# A nanobody on the helices of a PA2169 family protein

The surface covered by this nanobody spans neighbouring helices and a connecting loop, with a strip of hydrophobic side chains bordered by charged ones. It belongs to a PA2169 family four-helix-bundle protein from a Gammaproteobacteria bacterium, and the sequence used may be just one domain.

Target sequence: MLLNDAQIALNDVLVNIKDAADHYDDAAGMLEPDATAALFRELAQQRRDIADELESHIRNLGGLPRNADGDRETVARLLARLKATLSADKRIELLTEREHVEGGIDTMIATALRQDLPADTRDYLQQVRADIEIARQRLAEAKTLPS

Starting nanobody: EVQLVESGGGLVQPGGSLRLSCAASGRTSSIKAMAWFRQAPGQEREFVAGINWDGSTTLYADSVRGRFTNSRDNSKNTLYLQMNSLRAEDTAVYYCAASPLNSLLLLDSEELYAYWGQGTLVTVSS

Predicted complex (target, then binder):
Amino acid sequence: MLLNDAQIALNDVLVNIKDAADHYDDAAGMLEPDATAALFRELAQQRRDIADELESHIRNLGGLPRNADGDRETVARLLARLKATLSADKRIELLTEREHVEGGIDTMIATALRQDLPADTRDYLQQVRADIEIARQRLAEAKTLPS
Amino acid sequence: EVQLVESGGGLVQPGGSLRLSCAASGRTSSIKAMAWFRQAPGQEREFVAGINWDGSTTLYADSVRGRFTNSRDNSKNTLYLQMNSLRAEDTAVYYCAASPLNSLLLLDSEELYAYWGQGTLVTVSS
Repeated sequence: MLLNDAQIALNDVLVNIKDAADHYDDAAGMLEPDATAALFRELAQQRRDIADELESHIRNLGGLPRNADGDRETVARLLARLKATLSADKRIELLTEREHVEGGIDTMIATALRQDLPADTRDYLQQVRADIEIARQRLAEAKTLPS
Repeated sequence: EVQLVESGGGLVQPGGSLRLSCAASGRTSSIKAMAWFRQAPGQEREFVAGINWDGSTTLYADSVRGRFTNSRDNSKNTLYLQMNSLRAEDTAVYYCAASPLNSLLLLDSEELYAYWGQGTLVTVSS
């Protein structure tokens, strides 16, 4: 039963990373082409790269990687609707929302690390946690910069 | 897609309690925020309580603060609303709502929520 629990935990992380990548790109589309939009697109690509590597770990455990579970069309419609209601500080609101998503993924990784995982998978998850912390720092720093 | 089904409504006396449940199904891993709204006859729908993905932030409308408790059971994809010290003005259809976005600044705004349940009727009457 521990192997199945590990596969479930890794797939939960994977799906949320894939959703985060899509949502970073969608959030960048709400902004003028500026440093924040560029940061979001960079983080989207980094999240896609992490997802690709994590898929390999899931397959090596005998699991099947899951596809993104998010409704991207619904998210795009929500963001467009919210653009009309967001304040002049929509950049700050998006940056703050992205910080919370990164924190949520970190929590899910901590849960996955409680499972019995191969050493290389465990090491990779710790590497992803370090990447998340860097991303959170960059998002926080962007909030203090002039728009 | 995400489907939300509310349950637990009914008739209760003033001062009584009810516990509402909202079961989520479908693509539930995409849910980042959930909330309860209510609509009394002849009134606009209003926010009651909201909670974010990890349960770290819970927001309550002033009219229910201290009487209602919002909580989430992620293992069952279920949102609960414990309603205590019920009053006649709490009579309404209660709706569960969910969003794929985690926006703490908009947790009380209907525009954040993409998925809605059918509602469950709560009647507070002697």

Residues are numbered sequentially along each chain, without an antibody numbering scheme. All structures and binding changes here are computed predictions, and none is measured.

At the start, the binder's third complementarity-determining region (CDR3) lies along target Val75, Leu78, Leu79 and Leu82, and reaches Arg81, Glu93, Glu97 and His100. CDR1 meets target Asp69 and Asn16, while CDR2 rests Trp53 against Asn16, Gly104 and Met108. Each round mutates the reference, meaning the best design so far, and is judged against it.

## CDR3 and the helix bearing Leu78

Round 1 tries P100S, which I'd call a heavy loser for predicted binding. Binder Pro100, early in CDR3, sits against target Val75 and Leu78, whereas the serine variant has no reliable placement on the target. Proline supplies both a nonpolar ring and a constrained backbone, and serine probably costs the loop that combination.

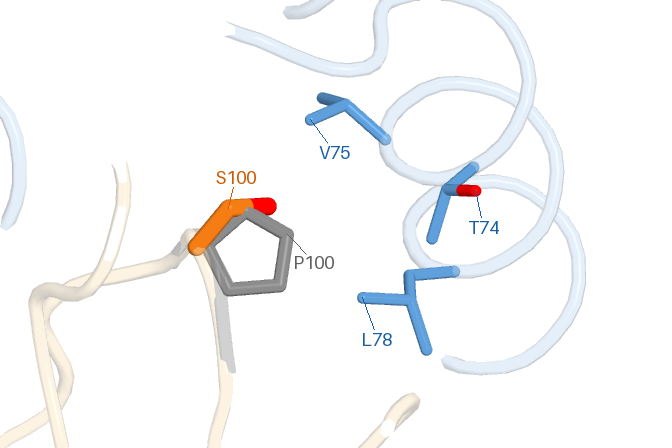
P100S is overlaid on the earlier pose near target Thr74, Val75 and Leu78, with the old side chain gray, the new one orange and target residues blue. In every panel, a dashed line is a polar contact in that particular model; some don't hold up in repeat predictions, and the text doesn't count them.

In round 2, the Y113R variant is predicted to bind far less tightly than the reference. Binder Tyr113, late in CDR3, only grazes target Leu78 and Arg81, yet with arginine the complex becomes uncertain. Such light contact does not explain the loss, though the aromatic ring may help support the loop.

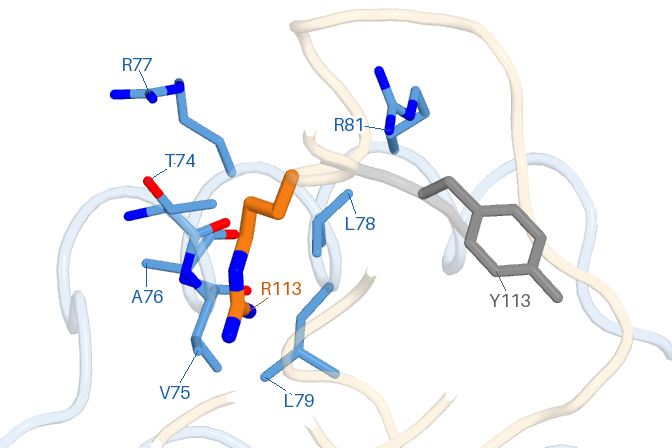
Y113R is overlaid on the earlier pose near target Arg77, Leu78 and Arg81.

Round 3 pairs L101Y with L105Y, and the calculations indicate that this disfavors complex formation. In CDR3, Leu101 lies against target Leu78 and Leu79, and Leu105 against Glu93. The variant has no dependable pose. Tyrosine is bulkier and more polar than leucine and may fit poorly at either site.

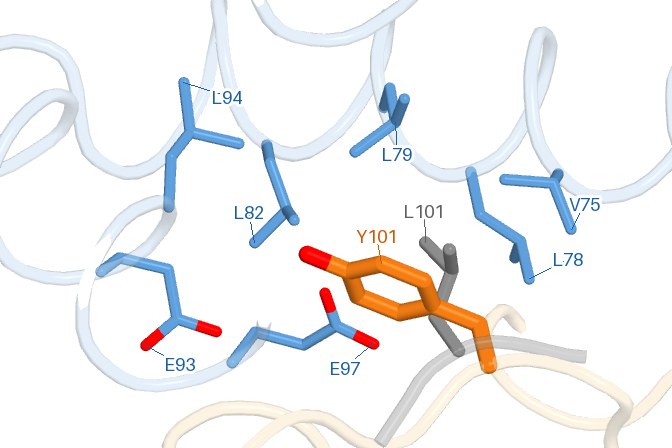
L101Y is shown with target Val75, Leu78, Leu79 and Leu82.

Round 4 combines L106R, D108N and E111G, all in CDR3, and I'd call the set a big loser for modelled binding. Binder Leu106 touches target Leu82 and Leu86, Glu111 rests against Arg81 and hydrogen-bonds to it through the backbone, and Asp108 has no consistent partner. No convincing complex remains. A charge among leucines or a flexible glycine beside Arg81 could each be costly, but their effects cannot be separated.

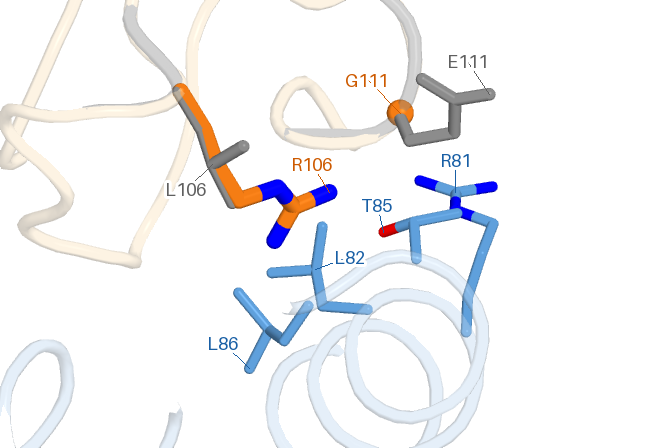
L106R and E111G are overlaid on the earlier pose near target Arg81, Leu82 and Leu86.

In round 5, the variant carrying S30T, L104M and Y113K is expected to bind much more weakly than the reference. Binder Ser30 in CDR1 brushes target Asp69 and Gly70, Leu104 in CDR3 lies against His100, and Tyr113 skims Leu78 and Arg81. The variant's position is unresolved. Losing the tyrosine echoes round 2, although the other mutations may contribute. The starting design remains the reference.

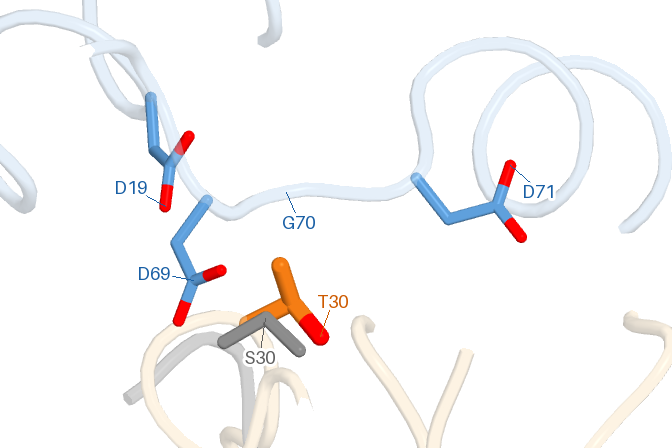
S30T is overlaid on the earlier pose near target Asp69, Gly70 and Asp71.

## The middle of CDR3 and its surroundings

Round 6 brings L104Q and L106F, which the calculations indicate favor complex formation. Binder position 104 trades its contact with target His100 for a faint one with Glu97. Phe106 keeps Leu82, gives up Leu86 and reaches Met30 and Lys90, plausibly because a broad ring can span their nonpolar carbons.

The pose also shifts. Binder Arg27, Ser29 and Pro100 gain contact with target Asp71, Asp69 and Thr74, respectively, while Lys32 loses its hydrogen bond to Asn16 and Trp53 leaves Gly104 and Met108. Neither mutation can take sole credit, and both enter the new reference.

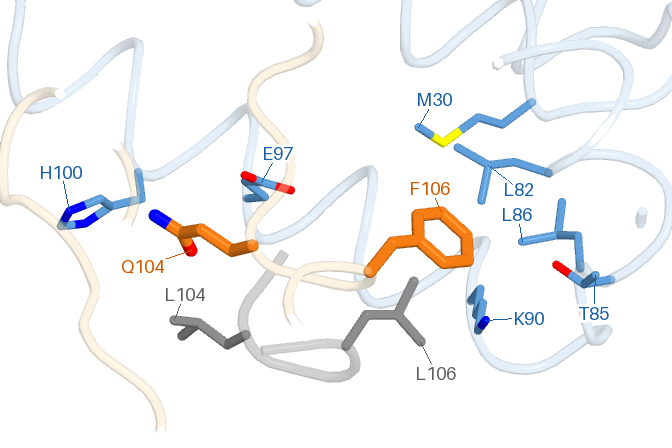
L106F and L104Q are shown with target Met30, Leu82, Lys90, Glu97 and His100.

Round 7 tries Q104F, and I'd call it a large predicted loss for binding. Binder Gln104 only just reaches target Glu97, and with phenylalanine the nanobody cannot be placed with confidence. That faint contact does not account for so large a change in this background.

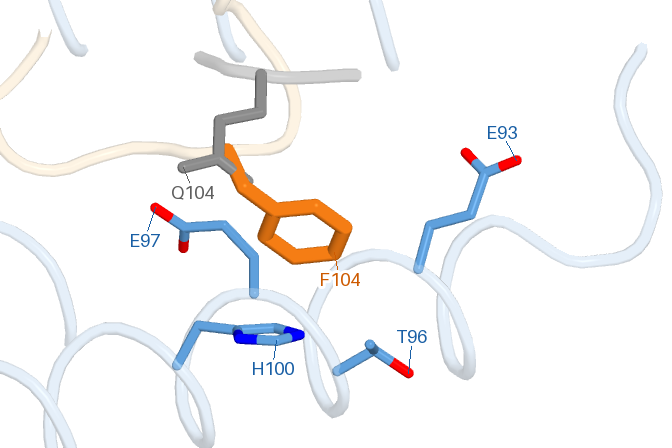
Q104F is shown with target Glu93, Glu97 and His100.

In round 8, the A33T variant is modelled as binding far less tightly than the reference. Neither alanine nor threonine at this CDR1 position keeps contact with the target. Nevertheless, binder Leu101 loses target Asp26, Asn102 loses His23, and Phe106 loses Lys90. The effect looks indirect, perhaps because the larger, branched side chain disturbs how CDR3 sits on the nanobody.

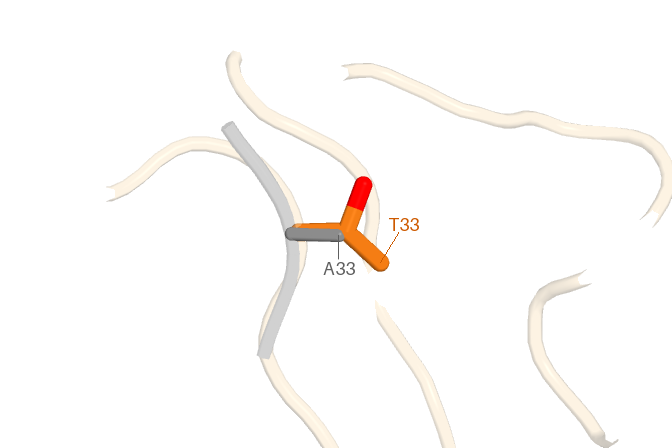
A33T is shown with the old binder overlaid on the new pose and no target residue close enough to draw.

Round 9 makes Y113D, which the calculations indicate strongly disfavors the complex. In this reference, binder Tyr113 hydrogen-bonds through its backbone to target Arg81. Aspartate might seem a natural partner for arginine, but it yields no trustworthy pose. Since both charges fare badly here, losing the ring is a likelier cause than charge alone.

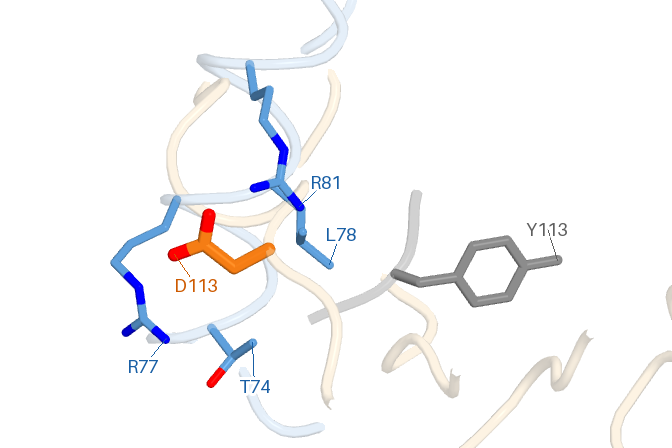
Y113D is overlaid on the earlier pose near target Arg77, Leu78 and Arg81.

Round 10 joins Q104F with L105I, a pair I'd call a severe loser for predicted binding. Binder Gln104 grazes target Glu97 and Leu105 lies against Glu93 and Leu94, but the variant has no settled arrangement. Q104F alone already does badly on this reference, so the result says little about isoleucine.

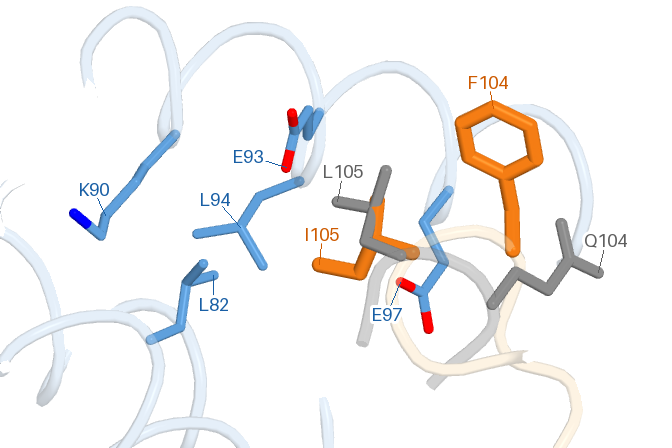
L105I and Q104F are shown with target Lys90, Glu93, Leu94 and Glu97.

In round 11, the F106Y variant is expected to bind less tightly than the reference. The pose shifts, and binder residue 106 leaves target Met30, Leu82 and Lys90 for Met108 and Thr111, hydrogen-bonding to the latter. Binder Ser29 loses Asp69, and Pro100 loses Thr74. The added hydroxyl may be unwelcome in the largely nonpolar site that phenylalanine occupies. The round 6 design stays the reference.

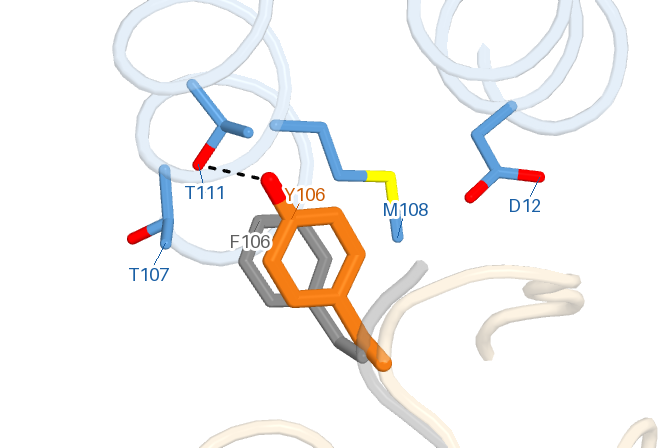
F106Y is shown near target Thr107, Met108 and Thr111, with the old binder overlaid on the new pose.

## CDR3 beside Glu97 and Leu82

Round 12 combines S103T, L105I and E110D, and the calculations indicate that together they favor complex formation. Binder Ser103 has no lasting contact, whereas Thr103 hydrogen-bonds to target Glu97. Ile105 keeps leucine's contacts with Glu93 and Leu94, Asp110 brushes Arg81 as glutamate does, and Phe106 gains Leu86. Threonine and isoleucine branch near the backbone and may steady the loop, though no single mutation is isolated. All three carry forward.

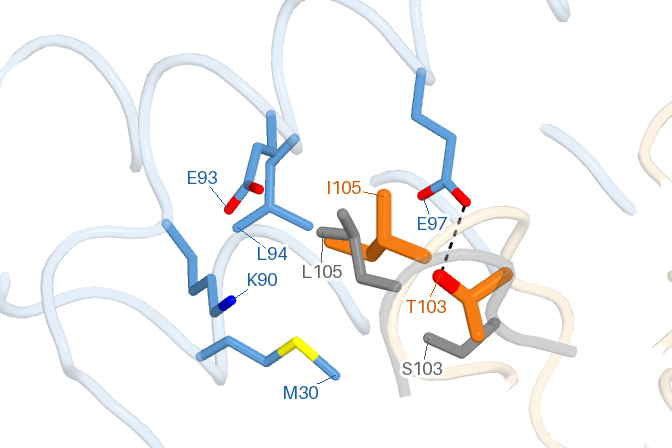
L105I and S103T are shown with target Glu93, Leu94 and Glu97.

Round 13 tries S109N, which I'd call neutral for predicted binding. Binder Ser109 in CDR3 skims target Leu82 and Leu86, while asparagine sits more fully against Leu82. A polar amide probably gains little from touching leucine, and the reference keeps serine.

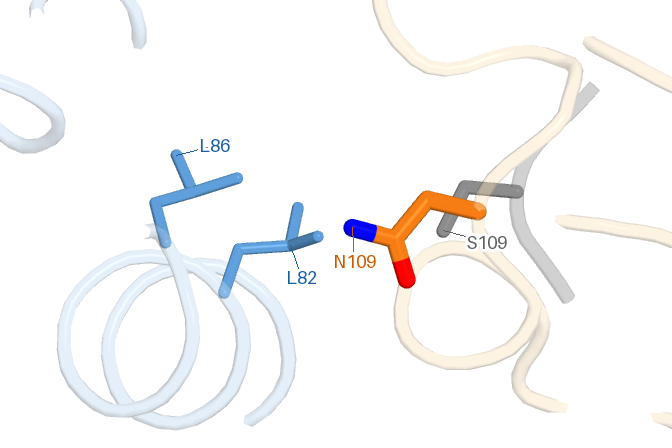
S109N is shown with target Leu82 and Leu86.

In round 14, the Q104F variant is predicted to bind more tightly than the reference, and it takes over that role. Binder Gln104 now rests against target Glu97 and hydrogen-bonds to it through the backbone. Phenylalanine preserves both interactions and adds His100, a reasonable partner for an aromatic ring, while Ile105 gains Glu97.

This same mutation loses badly in rounds 7 and 10. The round 12 mutations may position the loop to accept the ring, and round 10 shows that L105I is not enough by itself.

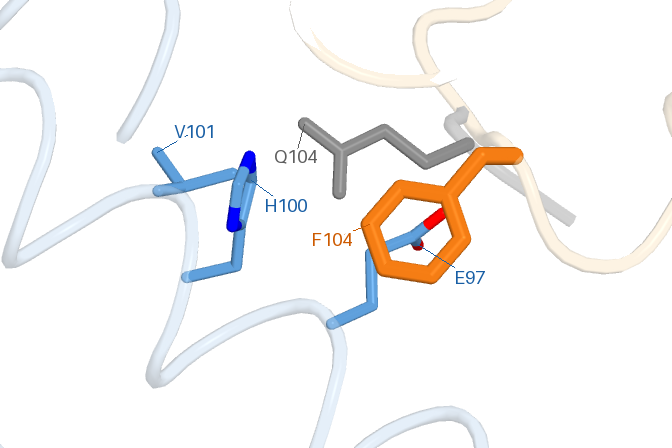
Q104F is shown with target Glu97, His100 and Val101.

## The two ends of CDR3

Round 15 combines P100S, N102Q and Y113L, which the calculations indicate greatly disfavor the complex. Binder Pro100 now contacts target Asp71, Thr74, Val75 and Leu78. Asn102 lies against His23 and hydrogen-bonds to it, and Tyr113 keeps its backbone bond to Arg81. The variant has no credible pose. Positions 100 and 113 have each proved sensitive already, so glutamine's share is unknown.

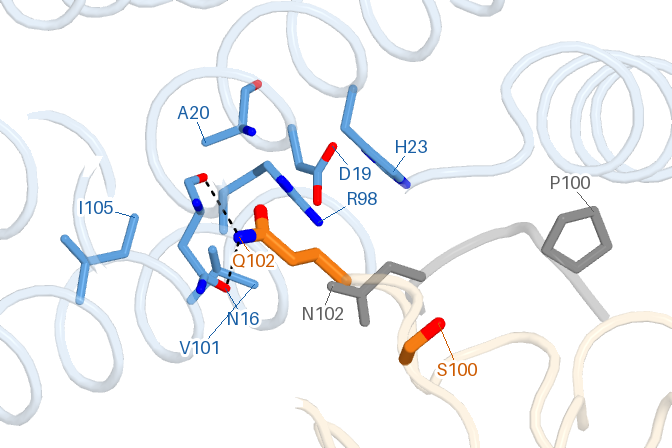
N102Q and P100S are shown with target Asn16, Asp19, His23 and Val101.

Round 16 makes A114M, and I'd call it a major loser for computed binding. Binder Ala114 sits against target Leu78, and methionine leaves the complex poorly defined. Although both are nonpolar, there may be room only for a short side chain.

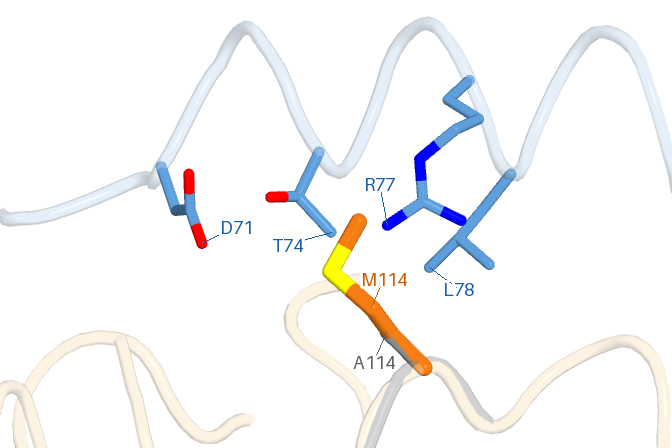
A114M is overlaid on the earlier pose near target Thr74, Arg77 and Leu78.

In round 17, the P100L variant is expected to bind far more weakly than the reference. Leucine holds none of proline's contacts with target Asp71, Thr74, Val75 and Leu78, and the pose shifts. Binder Leu101 picks up Val75 and Asn102 picks up Val101, but Arg27 leaves Asp69 and its salt bridge with Asp71, approaching the like-charged Arg66. With serine also losing, proline's shape and rigidity seem to matter beyond hydrophobicity.

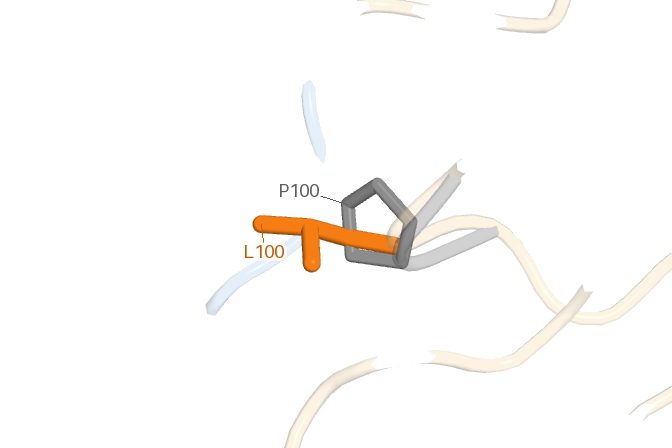
P100L is shown with the old binder overlaid on the new pose and no target residue close enough to draw.

Round 18 tries N102V, which the calculations indicate strongly disfavors complex formation. Valine cannot make asparagine's side-chain hydrogen bond to target His23. In a shifted pose, it touches Val101 and bonds through its backbone to Arg98. Binder Trp53 gains target Gly104 and Leu101 gains Gly70, but Arg27 again trades the aspartates for a place near Arg66. The His23 bond may help hold the whole nanobody in register.

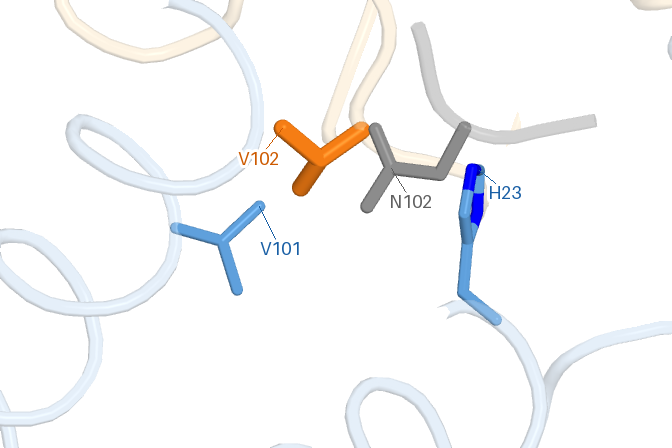
N102V is shown with target His23 and Val101.

## The whole interface

The best design is that of round 14, which differs from the start by S103T, L104F, L105I, L106F and E110D. It is predicted to bind far better than the starting nanobody, although its modelled interface is only moderately certain.

Final nanobody: EVQLVESGGGLVQPGGSLRLSCAASGRTSSIKAMAWFRQAPGQEREFVAGINWDGSTTLYADSVRGRFTNSRDNSKNTLYLQMNSLRAEDTAVYYCAASPLNTFIFLDSDELYAYWGQGTLVTVSS

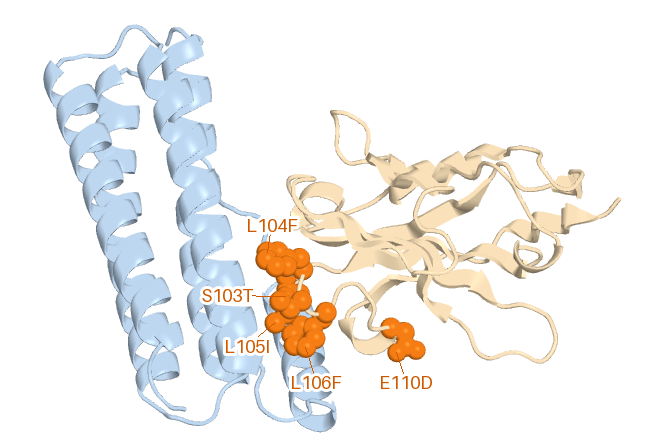
The final complex has the target in pale blue, the binder in pale orange and the side chains that differ from the start as orange spheres.

Along the target's hydrophobic strip, the predictions favor closely fitted nonpolar residues: binder Pro100 against Val75 and Leu78, Leu101 against Leu78 and Leu79, and a small Ala114 beside Leu78. Phe106 suits the site formed by Met30, Leu82, Leu86 and Lys90. Around target Glu97, they favor hydrogen-bonding Thr103, branched Ile105 and aromatic Phe104 reaching His100, with that ring preferred only once the round 12 mutations are present.

Polar contacts surround this core. Binder Asn102 hydrogen-bonds to target His23, while Glu111 and the Tyr113 backbone engage Arg81. In CDR1, Arg27 forms salt bridges with target Asp69 and Asp71, Ser29 hydrogen-bonds to Asp69, and Lys32 pairs with Asp19.

The predictions argue against replacing Pro100, putting valine at 102, adding a hydroxyl to Phe106, swapping Tyr113 for a charged residue, or enlarging Ala114. They also favor keeping Ala33 small, even though it makes no lasting contact with the target.